# Reshaping a Minibinder's Interface with a VOC Family Protein

The target is a VOC family protein from Pseudomonadota, or possibly one domain of it: MTFTPHLYFDGSCAEAMSFYADLFGAGDLQIMRFSDASGETGLPSSDRVMHAQFSADGHVLMGSDVPPGTPYQPQASVAITHTAPDADTGQALFDRLAEDGEVTMPFAPSFFAPAFGMVTDRFGTHWMIIVMPG

The starting design is a 78-residue minibinder: SEKEEDEIAEAALSNVIPLMKQQYDALKKQGKLKKPSQSPESVKKGLVKFLKKFAKKFGFKKKDVKKAQKKAKKVFAQ

The target site spans strands bearing His6, Tyr8, Met32, Met50 and His51, helical residues including Phe34 and Glu40, and loops around Leu43 and Pro67. The binder meets it mainly with two helices.

All structures and binding effects described here are computed rather than measured. Each variant is compared with its parent sequence, the best design up to that point.

## 1. Phe50→Tyr

The predicted effect of Phe50→Tyr is affinity-reducing. In the binder's second helix, either ring lies against target Met32, Asp36, Ala37, Glu40 and Met50. Elsewhere, binder Asn15 gains a hydrogen bond to target Ser64, while binder Leu19 loses target Met50. The added hydroxyl may be costly to bury, and Phe50 stays.

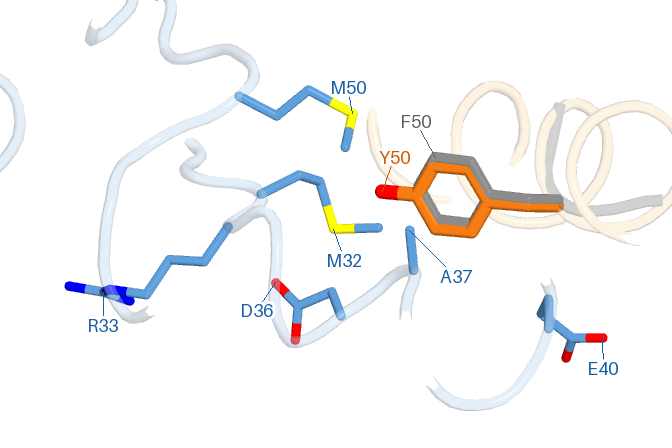
Phe50→Tyr is shown with the old side chain gray, the new one orange, and target residues, including Met32, Glu40 and Met50, blue. Dashes in these pictures mark polar contacts in a single prediction; some don't hold up in repeat predictions, and the text doesn't count them.

## 2. Gln23→Trp

Given Gln23→Trp, the variant is expected to surpass the parent sequence in binding the target. Glutamine, in the first helix, touches target Phe34, Leu43 and Pro67. Tryptophan keeps these and reaches Pro44, Ser46 and Pro68, so its broad ring probably covers this largely nonpolar patch more fully. The mutation is carried forward.

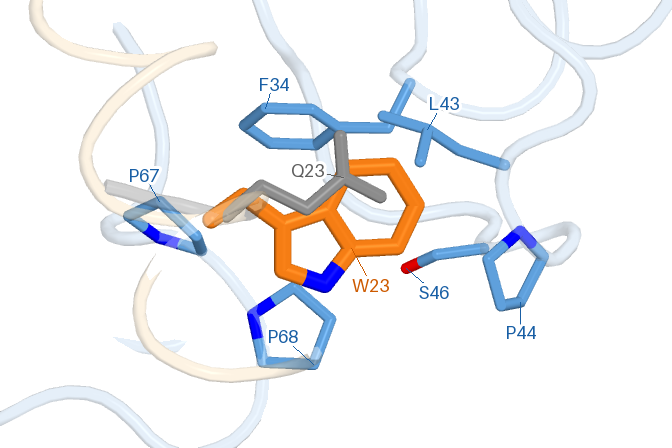
Gln23→Trp is shown with target Phe34, Leu43, Pro44, Ser46, Pro67 and Pro68.

## 3. Phe54→Tyr

Were the binder to take on Phe54→Tyr, the predicted result would be a loss of binding. This second-helix ring keeps target Met32 and His51 but loses Met50, and binder Lys53 and Lys57 also shed contacts. Making room for the hydroxyl may disturb the local fit. Phe54 is retained.

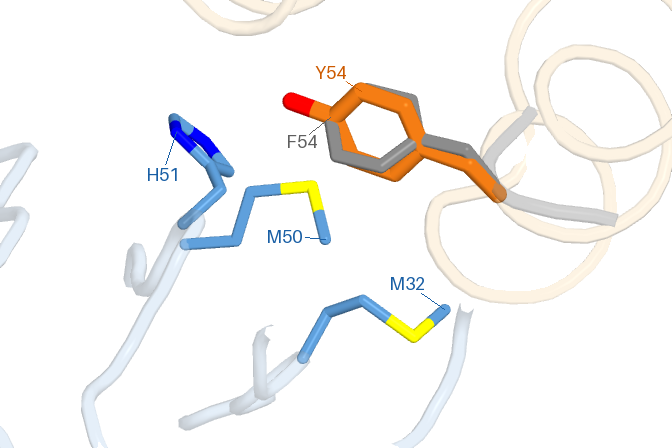
Phe54→Tyr appears beside target Met32, Met50 and His51.

## 4. Glu41→Asp

Glu41→Asp is modelled as affinity-neutral. Neither acid makes a lasting target contact from this second-helix position, so shortening the side chain while keeping its charge apparently matters little. The parent sequence stands.

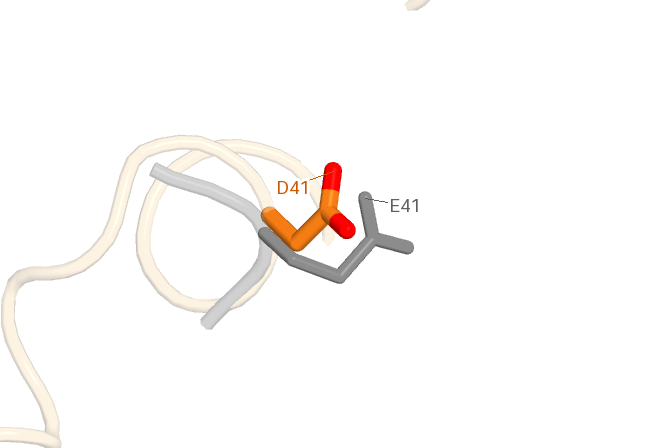
Glu41→Asp is shown with no target residue near enough to draw.

## 5. Phe60→Glu

Given Phe60→Glu, the variant is expected to fall far short of the parent sequence in binding. This loop phenylalanine only grazes target Gln53, a contact too slight to explain the drop. Farther away, binder Ala11 loses target Met62, and binder Asn15 loses its hydrogen bond to target Tyr8. The ring may support the binder's own fold in a way that a charged group cannot. Phe60 stays.

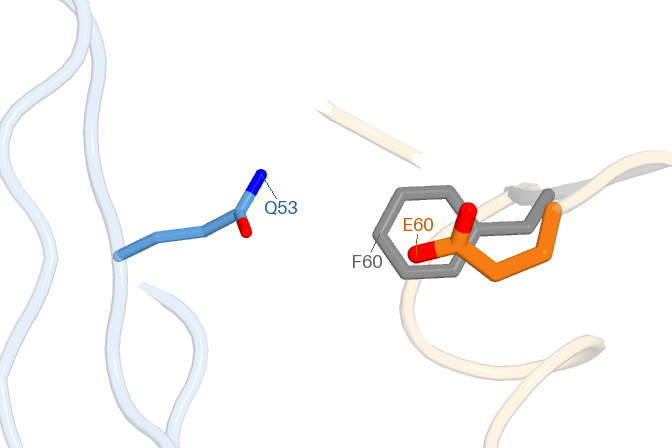
Phe60→Glu appears beside target Gln53.

## 6. Leu33→Met

Were the binder to take on Leu33→Met, computed binding would be essentially unchanged. The loop leucine brushes target Leu43 and Pro44, whereas methionine rests against Leu43. Binder Met20 and Tyr24 also reach that residue as binder Val43 leaves it, suggesting an even exchange of nonpolar contacts. The mutation is not kept.

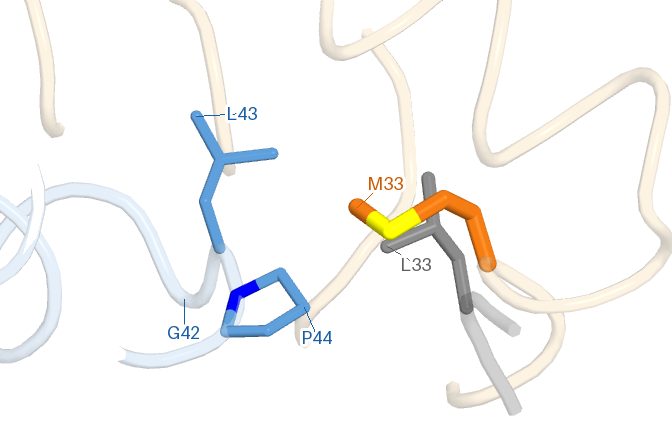
Leu33→Met is shown with target Gly42, Leu43 and Pro44.

## 7. Gly46→Pro

The prediction for Gly46→Pro is reduced affinity. Glycine lies at the fringe of target Glu40 and Thr41. Proline meets Thr41 more fully, but binder Asn15 loses its hydrogen bond to target His6. Lacking a backbone amide hydrogen, proline may distort the second helix. Gly46 remains.

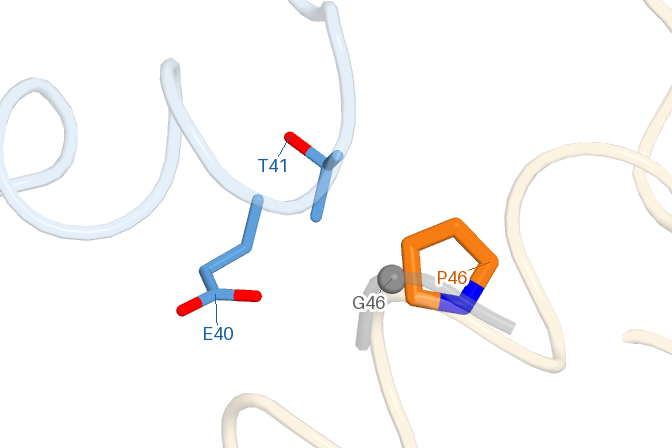
Gly46→Pro appears beside target Glu40 and Thr41.

## 8. Lys49→Arg

With Lys49→Arg, the variant is expected to bind about as well as the parent sequence. The second-helix lysine leans against target Glu40, while arginine hydrogen-bonds to that residue's backbone. Both place a positive charge near the acid, which may explain the tie. Lys49 is retained.

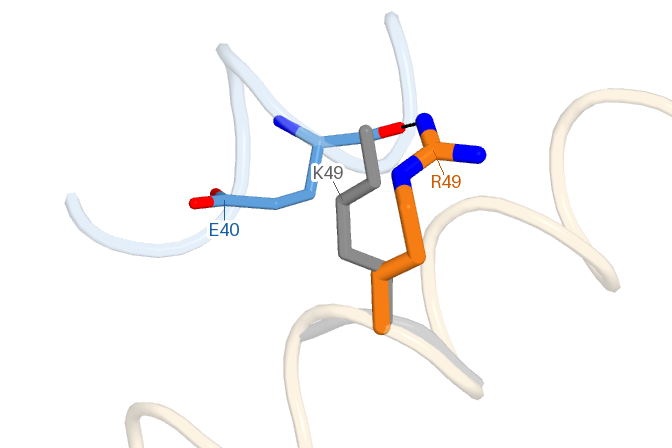
Lys49→Arg is shown with target Glu40.

## 9. Ser14→Asp, Pro18→Lys and Glu41→Asp

Were the binder to take on Ser14→Asp, Pro18→Lys and Glu41→Asp, predicted binding would improve. Positions 14 and 41 have no persistent target contact before or after. Unlike proline, Lys18 hydrogen-bonds to target Tyr8, and binder Asn15 now nestles against that ring, although binder Ile8 and Ala11 lose contacts.

The new bond and the removal of proline from the first helix are plausible causes, but Pro18→Lys is not tested alone. All three mutations join Trp23 in the parent sequence.

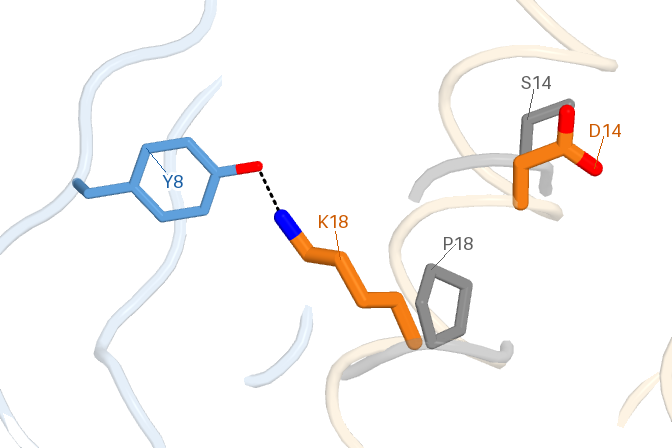
Pro18→Lys and Ser14→Asp are shown with target Tyr8.

## 10. Phe58→Leu

Phe58→Leu is computed to be affinity-neutral. Late in the second helix, leucine keeps target Gln30 and Gln53 but gives up Met32 and His51. New first-helix contacts, including binder Ile8 with target Met62, may compensate. Phe58 stays.

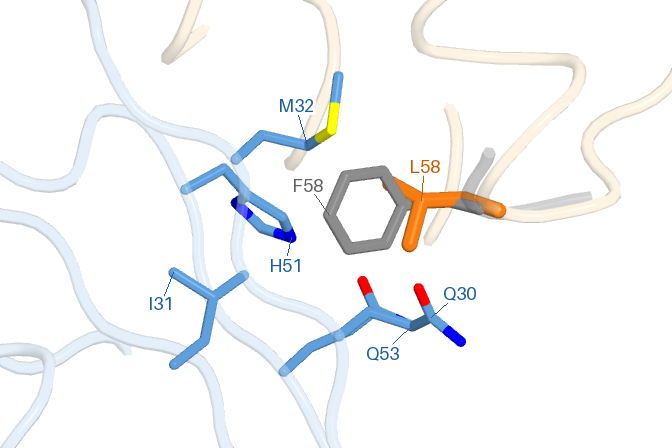
Phe58→Leu appears with target Gln30, Met32, His51 and Gln53.

## 11. Phe54→Leu

Given Phe54→Leu, the variant is expected to roughly equal the parent sequence in binding. Leucine holds target Met32 and loses His51. Set beside the tyrosine result, this suggests that a purely nonpolar side chain matters more here than an aromatic ring. The parent sequence is unchanged.

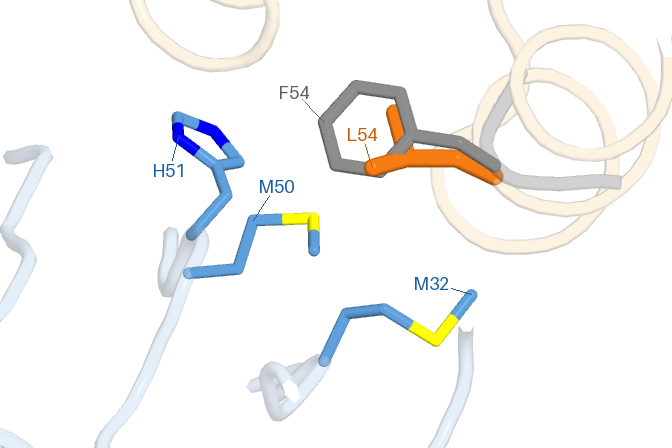
Phe54→Leu is shown with target Met32, Met50 and His51.

## 12. Leu33→Met

Were the current parent sequence to take on Leu33→Met, modelled binding would again hardly change. Methionine firms up a marginal contact with target Leu43, which once more gains binder Met20 and Tyr24 and loses binder Val43. Leu33 remains.

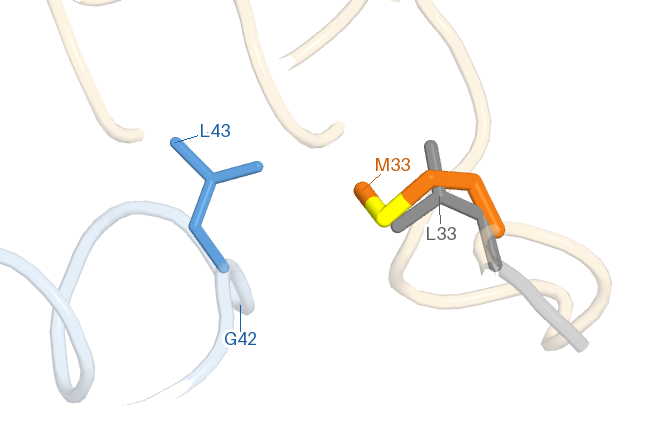
Leu33→Met appears beside target Gly42 and Leu43.

## 13. Leu27→Tyr, Phe50→Tyr and Phe54→Asn

Together, Leu27→Tyr, Phe50→Tyr and Phe54→Asn are predicted to be affinity-reducing. Tyr27, in the first helix, still touches target Pro44, and Tyr50 keeps its predecessor's partners. The small, polar Asn54, however, loses target Met32 and His51. That loss may contribute, but Phe50→Tyr is already unfavorable alone in variant 1. None is kept.

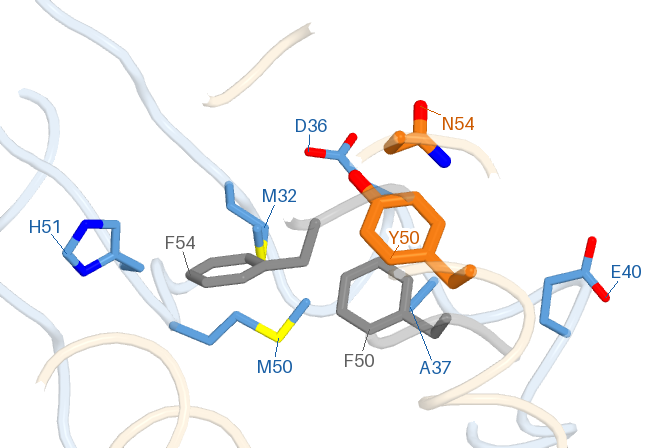
Phe50→Tyr and Phe54→Asn are shown with target residues including Met32, Met50 and His51.

## 14. Met20→Ile, Trp23→Tyr and Leu47→Phe

Given Met20→Ile, Trp23→Tyr and Leu47→Phe, expected binding is on a par with the parent sequence. Ile20 keeps target Phe34 and Met50 but loses Thr41, which binder Phe47 now meets more fully from the second helix. Tyr23 loses target Ser46, yet covers most of tryptophan's patch and hydrogen-bonds to the backbone of target Pro44. These changes may offset one another, and none is carried forward.

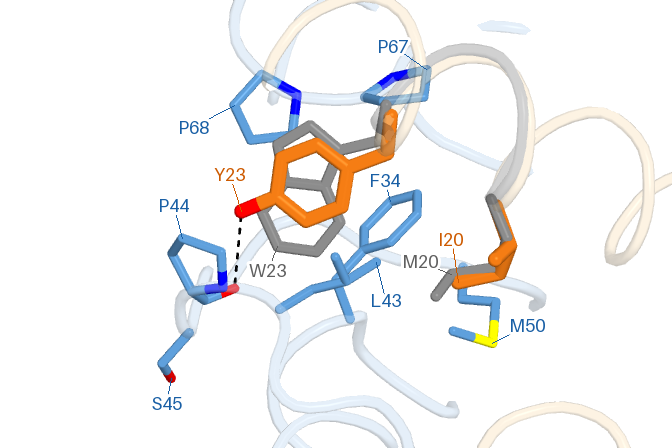
Trp23→Tyr and Met20→Ile appear with target residues including Phe34, Pro44, Met50 and Pro67.

## 15. Leu27→Tyr, Phe50→Met and Phe60→Lys

Were the binder to take on Leu27→Tyr, Phe50→Met and Phe60→Lys, a large loss of binding would be predicted. Tyr27 keeps target Pro44. Binder Met50 gains target Thr41 but loses Met32, Asp36 and Glu40, and Lys60 makes no lasting target contact. The outcome echoes variant 5, where position 60 also becomes charged, although the effects cannot be separated here. The parent sequence stands.

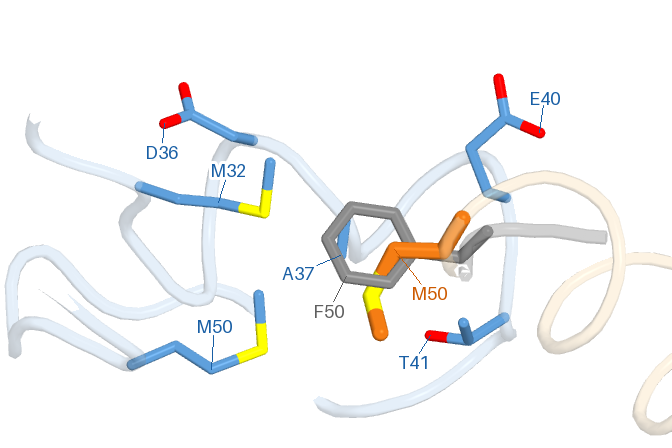
Phe50→Met is shown with target Met32, Asp36, Ala37, Glu40, Thr41 and Met50.

## 16. Leu19→Thr, Phe50→Leu and Lys53→Phe

The combination of Leu19→Thr, Phe50→Leu and Lys53→Phe is modelled as affinity-reducing. Thr19, in the first helix, loses target Pro67, and Leu50 loses target Asp36. Phe53 still touches target Met32 but cannot reproduce lysine's salt bridge to Glu40 or its hydrogen bond to the Asp36 backbone. Both thinner packing and lost polar bonds could contribute. The mutations are set aside.

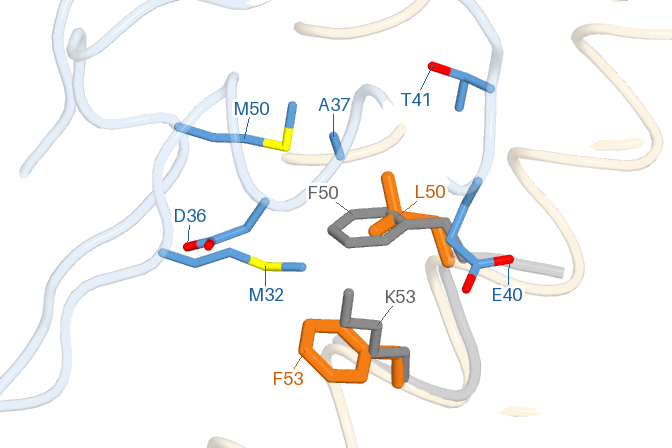
Phe50→Leu and Lys53→Phe appear with target residues including Met32, Asp36 and Glu40.

## 17. Leu19→Asn, Trp23→Met and Gly46→Ser

Given Leu19→Asn, Trp23→Met and Gly46→Ser, the variant is expected to bind less well than the parent sequence. Asn19 and Ser46 add hydrogen bonds to the target backbone at Met50 and Glu40, respectively. However, Met23 loses target Pro44, Ser46 and Pro67, and binder Asn15 loses its bonds to target His6 and Ser64. The new bonds apparently fail to compensate, and none of the mutations is kept.

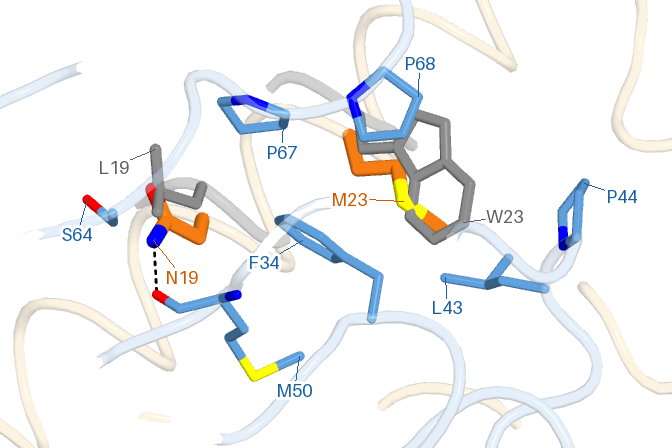
Trp23→Met and Leu19→Asn are shown with target residues including Phe34, Pro44, Met50 and Pro67.

## 18. Gln22→Arg

Were the binder to take on Gln22→Arg, no appreciable change in binding would be expected. The first-helix glutamine skims target Pro67 and Thr70, while arginine hydrogen-bonds to the backbone of Pro71. Competition from water may limit the value of such a peripheral bond. Gln22 stays.

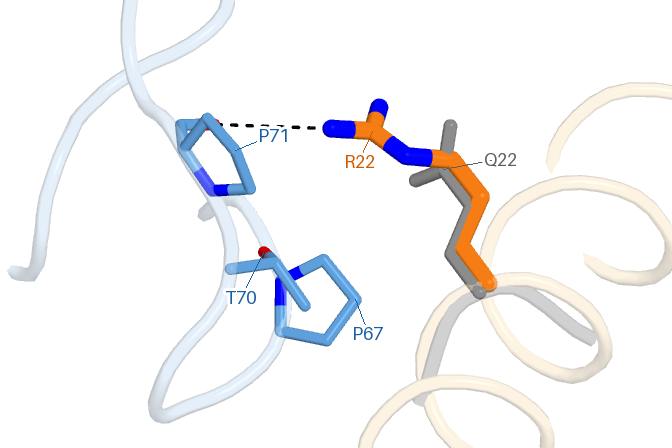
Gln22→Arg appears beside target Pro67, Thr70 and Pro71.

## What the target wants from a binder

The best design is variant 9, which carries Ser14→Asp, Pro18→Lys, Gln23→Trp and Glu41→Asp and is predicted to bind better than the starting design.

Its sequence is: SEKEEDEIAEAALDNVIKLMKQWYDALKKQGKLKKPSQSPDSVKKGLVKFLKKFAKKFGFKKKDVKKAQKKAKKVFAQ

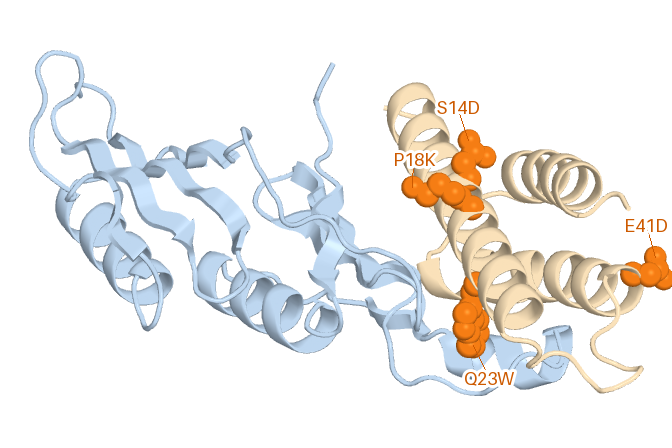
The final complex shows the target in pale blue, the binder in pale orange, and side chains that differ from the start as orange spheres.

On the binder's first helix, the predictions favor a large aromatic residue at position 23, spanning target Phe34 and the loops around Pro44 and Pro67. Tryptophan serves, and tyrosine is tolerated in one combination. Nonpolar Leu19 and Met20 adjoin this patch. Polar Asn15 hydrogen-bonds to target His6, Tyr8 and Ser64, with binder Lys18 also engaging Tyr8.

On the second helix, they favor phenylalanine at position 50 and nonpolar side chains, phenylalanine or leucine, at 54 and 58, along the surface around target Met32. Binder Lys53 supplies a positive partner for target Glu40.

The predictions argue against tyrosine at binder positions 50 and 54, proline at 46, and especially a charged replacement for Phe60, despite its slight target contact. Conservative changes at 33, 41 and 49, or an extra peripheral hydrogen bond from 22, offer no clear predicted gain on their own.